Replacing residues in an antibody against a DUF1040 family protein

The target was a DUF1040 family protein from Herbaspirillum sp. SJZ107: MPTMRDPARIDEVLKLLREVWTLEPDLRLGQLIYNAARISEPGLSDVFSIEDSSLYKGLARYLEQIQVDRSLKPTNE

The starting antibody Fv, numbered sequentially along each chain, was: VH: EVQLQQSGAELVRPGASVKLSCTASGFTLTNYEMHWVKQRPEQGLEWIGRIYAANGDIRYAPKFQDKATITADTSSNTAYLQLSSLTSEDTAVYYCTRILSKSVDIMAYWGQGTTLTVSS VL: DIQMTQTTSSLSASLGDRVTISCRASQDIDISLNWYQQKPDGTVKLLIYYADFVRSGVPSRFSGSGSGTDYSLTISNLEQEDIATYFCQQNDGSSSTFGGGTKVEIK

Predicted complex (target, then binder):
Amino acid sequence: MPTMRDPARIDEVLKLLREVWTLEPDLRLGQLIYNAARISEPGLSDVFSIEDSSLYKGLARYLEQIQVDRSLKPTNE
Amino acid sequence: EVQLQQSGAELVRPGASVKLSCTASGFTLTNYEMHWVKQRPEQGLEWIGRIYAANGDIRYAPKFQDKATITADTSSNTAYLQLSSLTSEDTAVYYCTRILSKSVDIMAYWGQGTTLTVSS
Amino acid sequence: DIQMTQTTSSLSASLGDRVTISCRASQDIDISLNWYQQKPDGTVKLLIYYADFVRSGVPSRFSGSGSGTDYSLTISNLEQEDIATYFCQQNDGSSSTFGGGTKVEIK
């Protein structure tokens, strides 16, 4: 049987993607997505096969890393 | 830095109500989901509920639906947990928590806890 | 609906030991599992999220593993400051469930 993916995930993924990208606005979107994918799957050679849940978790880790980096600077807001 | 400062210990009688507070510093409370967690002595952690104050979205665990009321005051940057009709089962430490980011619902920041004792 | 089980409620180990704490979910949770440390004074800290992402600032002796229904927290070299109770947690967006906790003591 075909697997139907939950449409509600679209808003969740896009919300997190926007949050991360807003903190790294100089990155191209494809670059941002590739970086997040590598965080979740370090041996990844292409992003075609990554599941949305894995990418989401990679984006969450990426965000945490950015937040830590910014806490070491004088102005973080 | 992100900090959650909770109100002090409470000693109350059965049948009363109590309102516990959690004041945020280092961030604007309305931008993040805030959670409340209960821990009875020598026991595990139980999720009570959450609030996203920006839009008033509140959710409770079924066990706490008729026990707890979660609110927030944006002007004081403070979240509240009100517990009603107190019994000895409500004796516990209560924690407030904030999620990791605006989007990522992982309880990353914890207050110090407030001890509530319900005693006759 | 999802139950999180830590069957070992207490364990004793010596300083320097490798300690493994287990957590089982009642259904597949697809690595949506967090680990928390609660010190004796009540302080709670997030150690690990999404099963194996060690939070920044957490000592490298902590690691997580697992998939599906079975998950583990490992302390590779037990130190005095690691005396605490460790909780696993699953969060499905509408509710959150914690394991019963595993207390680590020095033998």

All structures and outcomes here came from computational prediction, and none was measured in an experiment.

Trial 1 changed V to L at position 104 of the heavy chain (H:) and S to D at position 56 of the light chain (L:). H:V104, in CDR-H3, had packed against L16 and A60 (target residues carry no prefix), while L:S56, in CDR-L2, had hydrogen-bonded to E64 and touched V68. With these replacements, the target was predicted to be held far more weakly. No reliable pose emerged. Leucine may have crowded a snug site, or aspartate may have repelled E64.

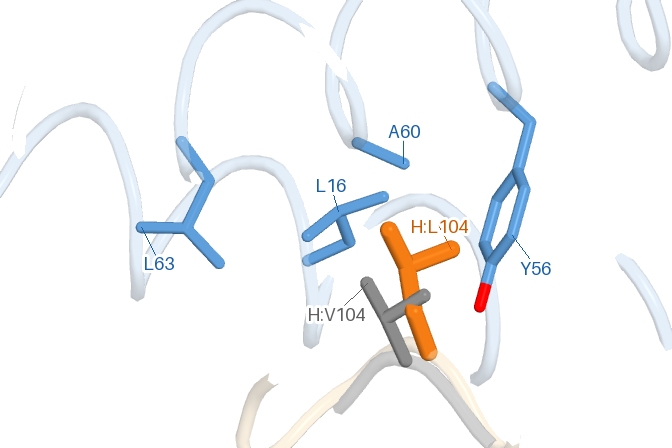
H:V104 to L, overlaid on the earlier pose near L16, Y56, A60 and L63, with the old side chain gray, the new one orange and target residues blue. These views use one predicted model apiece and draw its polar contacts as dashes; the text goes by what most predictions agree on, which may be fewer bonds.

Trial 2 changed Y to W at position L:49 and V to Y at L:54. The framework residue L:Y49 had packed against and hydrogen-bonded to R61 and E64, and the backbone of L:V54 had bonded to R61. This binder fell far short of the baseline in predicted binding. Its placement was uncertain, perhaps because both side chains grew and tryptophan lacks tyrosine's hydroxyl.

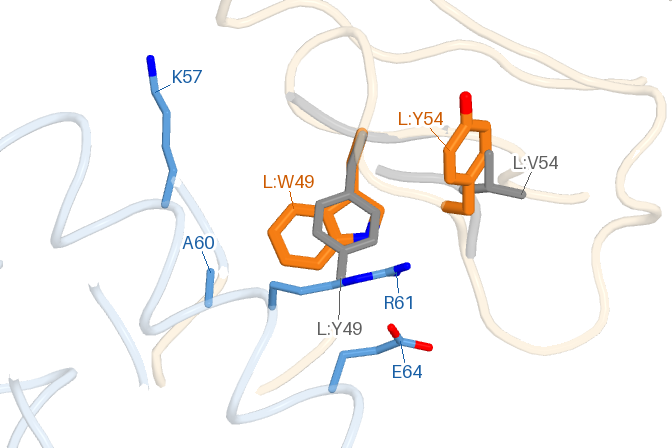
L:Y49 to W and L:V54 to Y, overlaid on the earlier pose near K57, A60, R61 and E64.

Trial 3 changed Y to F at position L:50, a CDR-L2 residue that had rested against K57. The variant was expected to bind about equally well, and was not kept. Phenylalanine packed against Y56, K57 and A60, suggesting that the ring could do the job without its hydroxyl.

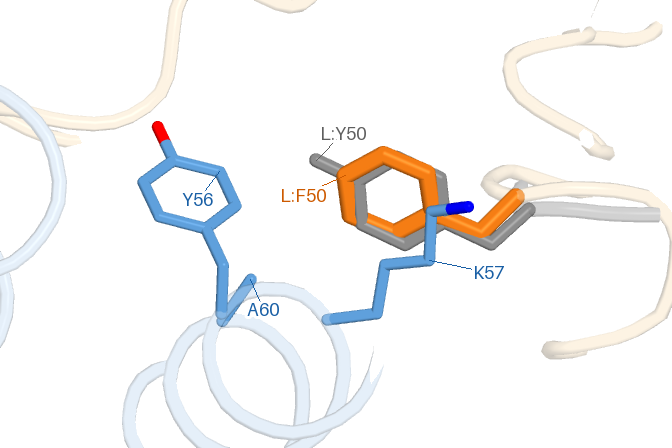
L:Y50 to F, with Y56, K57 and A60.

Trial 4 changed Y to E at position L:50 and V to D at L:54, where the old residues had contacted K57 and R61, respectively. Predicted binding went down sharply, and no trustworthy pose was found. Acids might seem suited to these basic neighbours, but charge probably could not make up for lost nonpolar surface.

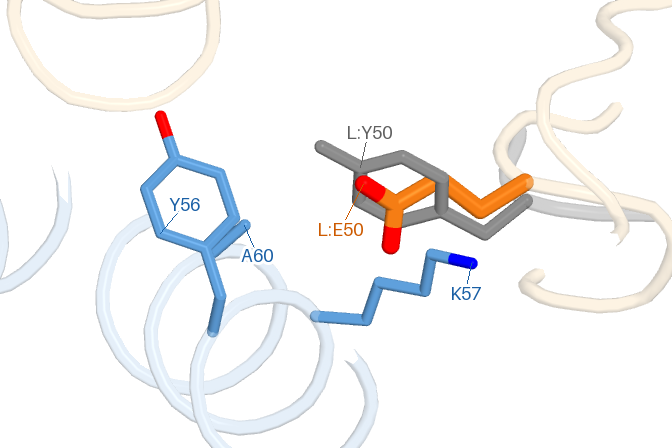
L:Y50 to E, overlaid on the earlier pose near Y56, K57 and A60.

Trial 5 changed S to G at position H:103 and Y to L at L:49. H:S103 had packed against K15 and L16 and hydrogen-bonded to K15, E19 and Y56, partly through its backbone; L:Y49 had engaged R61 and E64. Computed affinity was far lower, with no dependable pose. Each replacement removed a hydrogen-bonding hydroxyl, and either could have been responsible.

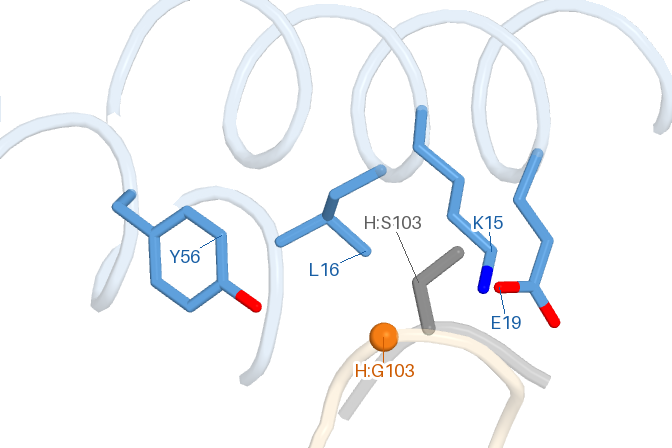
H:S103 to G, overlaid on the earlier pose near K15, L16, E19 and Y56.

Trial 6 changed Y to S at position L:50 and F to Y at L:53. Both rings had lain against K57, and L:F53 also against R61. The binder's modelled hold loosened greatly, leaving its position unresolved. Losing the ring at L:50 was a plausible cause, though the added hydroxyl at L:53 could also have interfered.

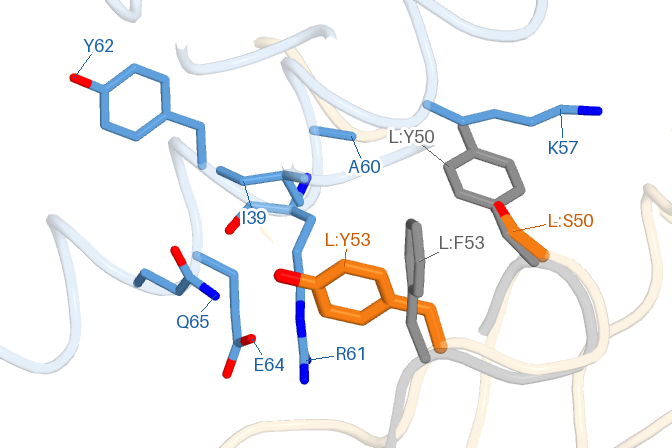
L:Y50 to S and L:F53 to Y, overlaid on the earlier pose near residues including I39, K57, A60 and R61.

Trial 7 changed D to L at position L:30, in CDR-L1. The aspartate had formed a salt bridge and a backbone hydrogen bond with K57. With this replacement, the target was expected to be held far more weakly. The complex could not be modelled reliably. A greasy side chain probably suited this polar spot beside a lysine poorly.

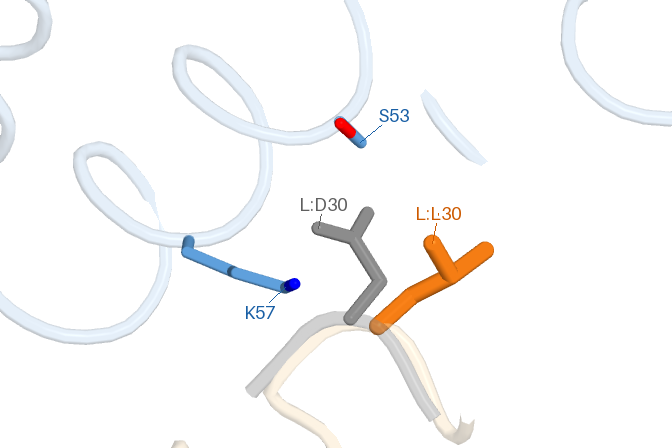
L:D30 to L, overlaid on the earlier pose near S53 and K57.

Trial 8 changed K to F at position H:102 and Y to W at L:49. The backbone of H:K102 had bonded to E19, and L:Y49 had contacted R61 and E64. This binder greatly underperformed the baseline in predicted binding and had no settled pose. Tryptophan at L:49 had now appeared in two unfavorable pairs, which made it suspect without clearing the phenylalanine.

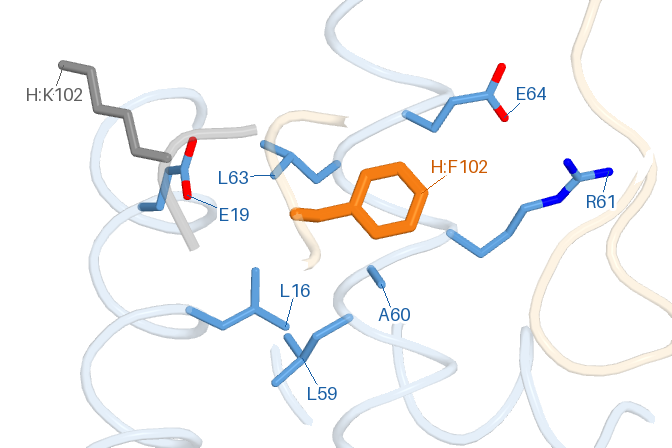
H:K102 to F, overlaid on the earlier pose near residues including L16, E19 and L63.

Trial 9 changed L to F at position H:100, where the CDR-H3 leucine had packed against E64. The variant was predicted to bind better and became the baseline. Phenylalanine still lay against E64, perhaps covering its nonpolar stem more fully. Elsewhere, L:Y50 reached Y56 and H:S101 lost touch with L63. L:D52 formed a salt bridge with K57 as L:D30 lost its bonds to that lysine, so the original bridge appeared dispensable.

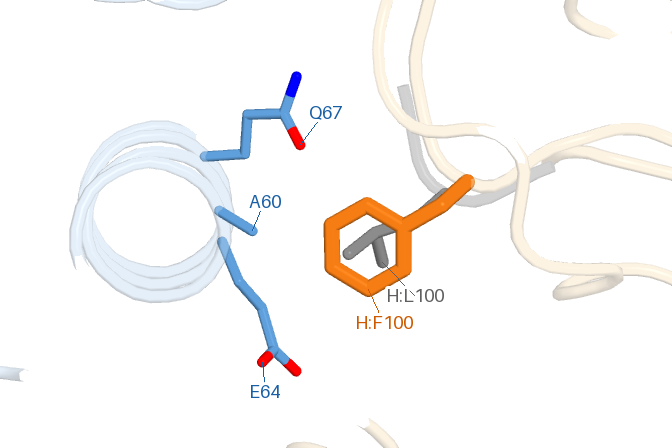
H:L100 to F, with A60, E64 and Q67.

Trial 10 changed V to K at position H:104, which had packed against L16 and A60. Modelled binding went down steeply, and no credible pose remained. Lysine likely forced a long, charged side chain into a small hydrophobic site. Together with the earlier leucine variant, this suggested a preference for something compact.

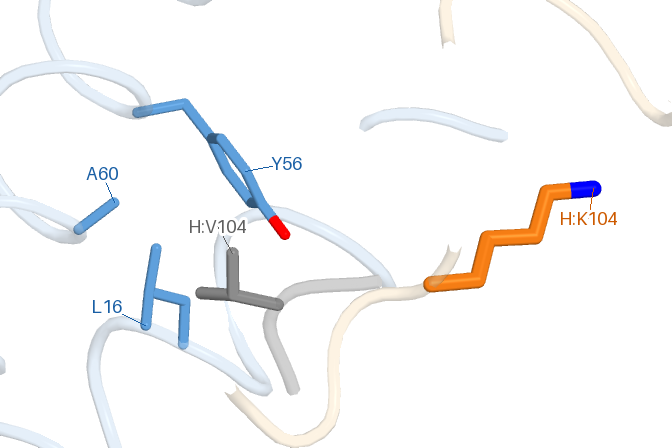
H:V104 to K, overlaid on the earlier pose near L16, Y56 and A60.

Trial 11 changed S to K at position H:101, whose serine had hydrogen-bonded to E19. Predicted affinity fell far below the baseline, and the binder's placement was unclear. Although lysine can pair with glutamate, it was probably too long to replace this close hydrogen bond.

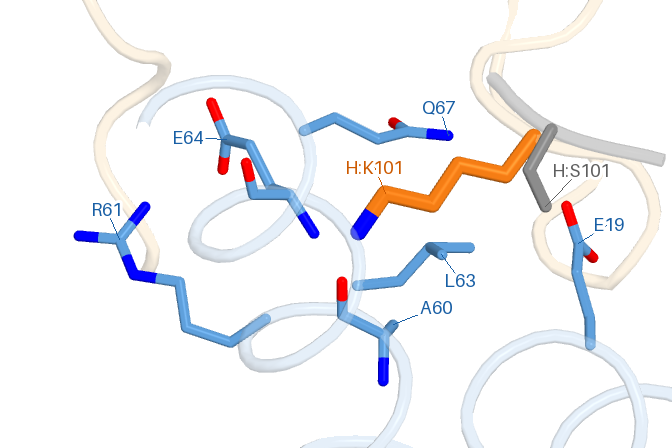
H:S101 to K, overlaid on the earlier pose near residues including E19, L63 and E64.

Trial 12 changed F back to L at position H:100 and S to G at H:101, residues that had contacted E64 and E19, respectively. The computed hold on the target loosened greatly. In a shifted pose, leucine packed against E64 and made a backbone bond to Q67, while glycine only grazed E19, L63 and Q67. H:S103 lost its bond to K15, L:D30 lost one to S53, and L:Y50 left Y56. Undoing the earlier gain and removing the serine hydroxyl may both have contributed.

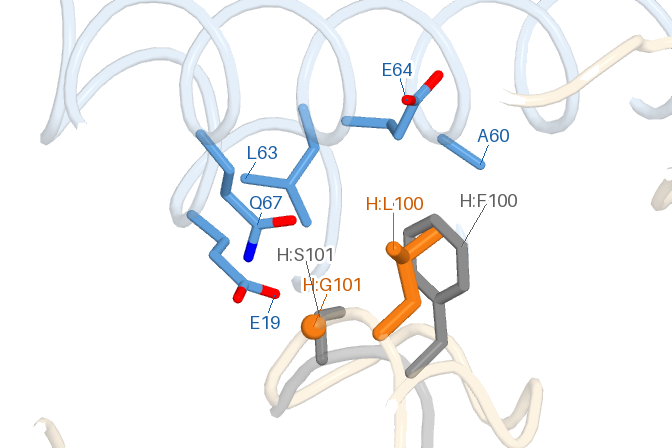
H:F100 to L and H:S101 to G, with E19, A60, L63, E64 and Q67.

Trial 13 changed I to L at position H:58 and I to G at L:31. H:I58, in CDR-H2, had made no consistent target contact, while L:I31, in CDR-L1, had packed against K57. With this pair, the target was predicted to be held more tightly, and both replacements entered the baseline. H:L58 stayed clear and L:G31 merely brushed K57. L:D30 regained its backbone bond to K57, L:Y49 gained packing against R61, and the L:D52 salt bridge disappeared. Glycine may have let the loop settle, but neither replacement was tested alone.

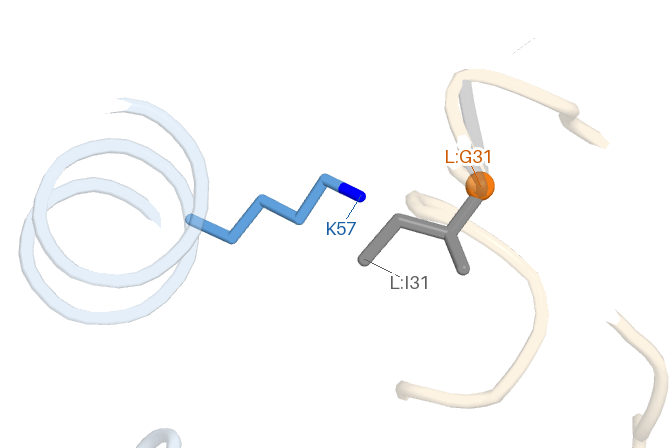
L:I31 to G, with K57.

Trial 14 changed K to I at position H:102 and S to G at L:56. Their backbones had bonded to E19 and E64, respectively, and the serine had also packed against E64. This binder trailed the baseline badly in predicted binding, without a reliable pose. Backbone bonds depend on loop shape, which a branched isoleucine or a flexible glycine could have disturbed.

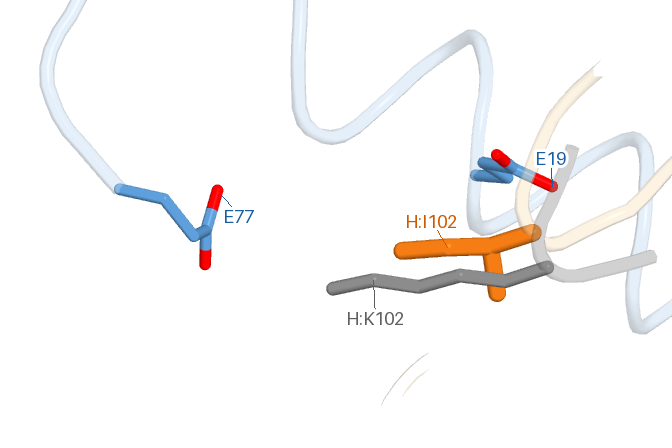
H:K102 to I, overlaid on the earlier pose near E19 and E77.

Trial 15 changed Y to I at position L:49 and Y to K at L:50. The former had engaged R61 and E64, and the latter Y56, K57 and A60. The variant was expected to bind far worse, and its pose was uncertain. Removing both rings probably sacrificed packing, and the new lysine may have been repelled by K57.

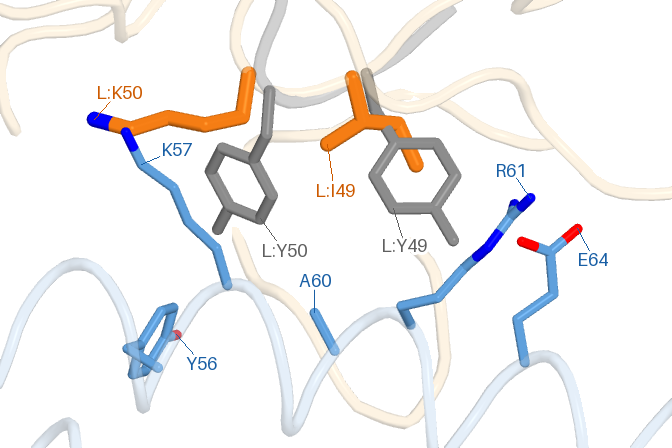
L:Y49 to I and L:Y50 to K, overlaid on the earlier pose near Y56, K57, A60, R61 and E64.

Trial 16 changed Y to Q at position L:50, where the ring had packed against Y56, K57 and A60. Predicted binding went down markedly. Glutamine kept Y56 and K57 but missed A60, and the pose moved. H:S103 lost its backbone bond to Y56, H:V104 left A60, and L:D30 lost its bond to S53. Since phenylalanine had been tolerated, an aromatic ring here likely helped seat both chains.

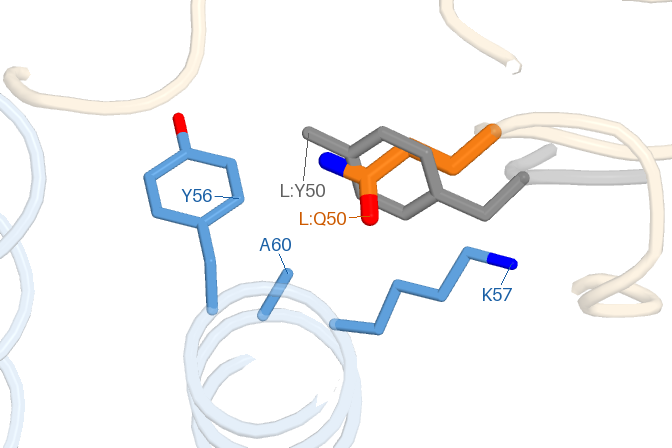
L:Y50 to Q, with Y56, K57 and A60.

Trial 17 changed I to S at position H:99 and S to D at L:32. H:I99, in CDR-H3, had lacked any lasting target contact, and L:S32, in CDR-L1, had only skimmed K57. Computed affinity rose, and the pair joined the baseline. L:D32 formed a salt bridge with K57, while H:S99 remained off the target. L:F53 gained packing against S40, and L:Y50 left Y56. The charge pair offered a plausible explanation, though an indirect effect of H:S99 could not be excluded.

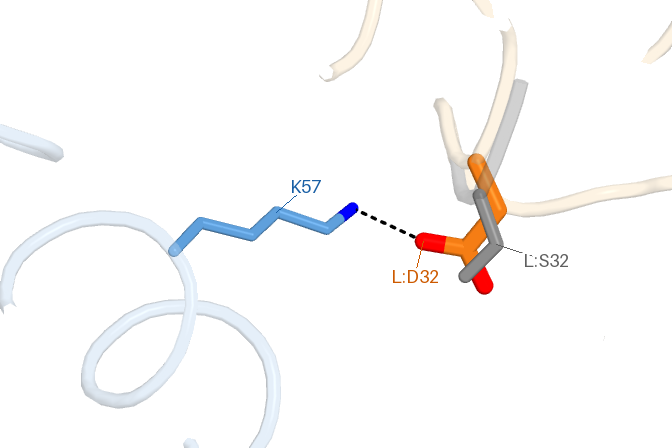
L:S32 to D, with K57.

Trial 18 changed E to Y at position H:33 and Y to K at H:52. H:E33, in CDR-H1, had made no regular target contact, while H:Y52, in CDR-H2, had hydrogen-bonded to K15. The predicted hold loosened greatly. Neither new residue engaged the target steadily, and the pose shifted, costing H:K102 its backbone bond to K15 and L:F53 its contact with S40. Trading an acid and a hydrogen-bond partner for a ring and a positive charge may have made the surface less welcoming to K15.

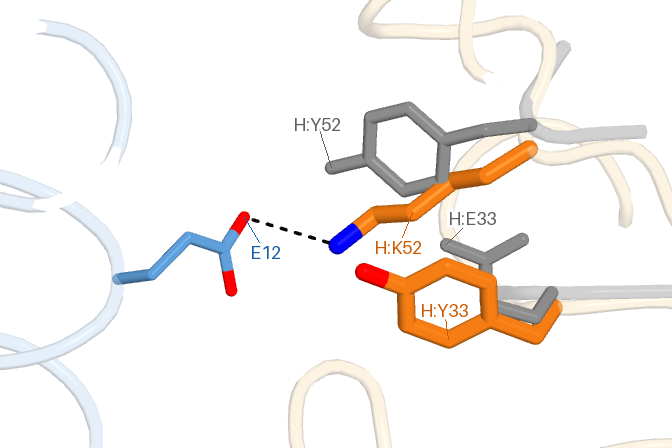
H:E33 to Y and H:Y52 to K near E12, with the old binder overlaid on the new pose.

The best design overall came from trial 17 and carried H:L58, H:S99, H:F100, L:G31 and L:D32. It was predicted to bind far better than the start, with a confidently modelled interface. Its sequence was: VH: EVQLQQSGAELVRPGASVKLSCTASGFTLTNYEMHWVKQRPEQGLEWIGRIYAANGDLRYAPKFQDKATITADTSSNTAYLQLSSLTSEDTAVYYCTRSFSKSVDIMAYWGQGTTLTVSS VL: DIQMTQTTSSLSASLGDRVTISCRASQDIDGDLNWYQQKPDGTVKLLIYYADFVRSGVPSRFSGSGSGTDYSLTISNLEQEDIATYFCQQNDGSSSTFGGGTKVEIK

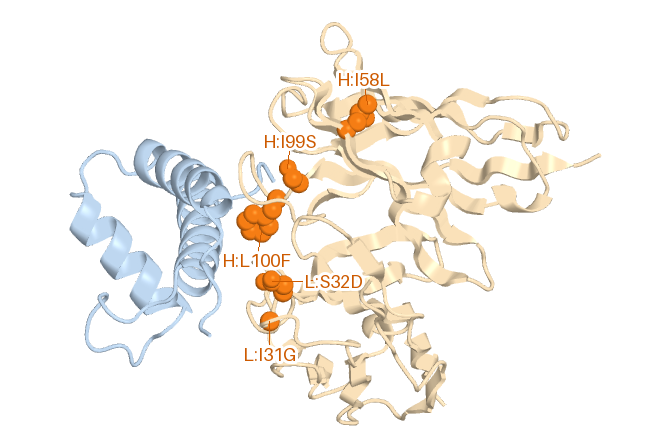
The whole final complex, with the target pale blue, the binder pale orange and side chains that differ from the start as orange spheres.

On this helical target surface, the predictions favored a CDR-H3 with phenylalanine at H:100 against E64, small hydroxyl-bearing serines at H:101 and H:103 for E19, and a compact hydrophobic valine at H:104 against L16 and A60. The best design also kept H:K102, whose backbone bonded to K15 and E19, and H:Y52 beside K15.

On the light chain, they favored an aromatic ring at L:50 against K57 and aspartate rather than leucine at L:30. Glycine at L:31 and a salt-bridging aspartate at L:32 each arrived with a heavy-chain replacement, so their separate worth remained unknown. L:Y49, L:F53, L:V54 and L:S56 supplied packing and hydrogen bonds around R61 and E64 and appeared worth keeping, although they were only ever changed in pairs.

The predictions argued against lysine at H:101 or H:104, against giving up the ring at L:50, and against assuming that an opposite charge would make up for a good fit.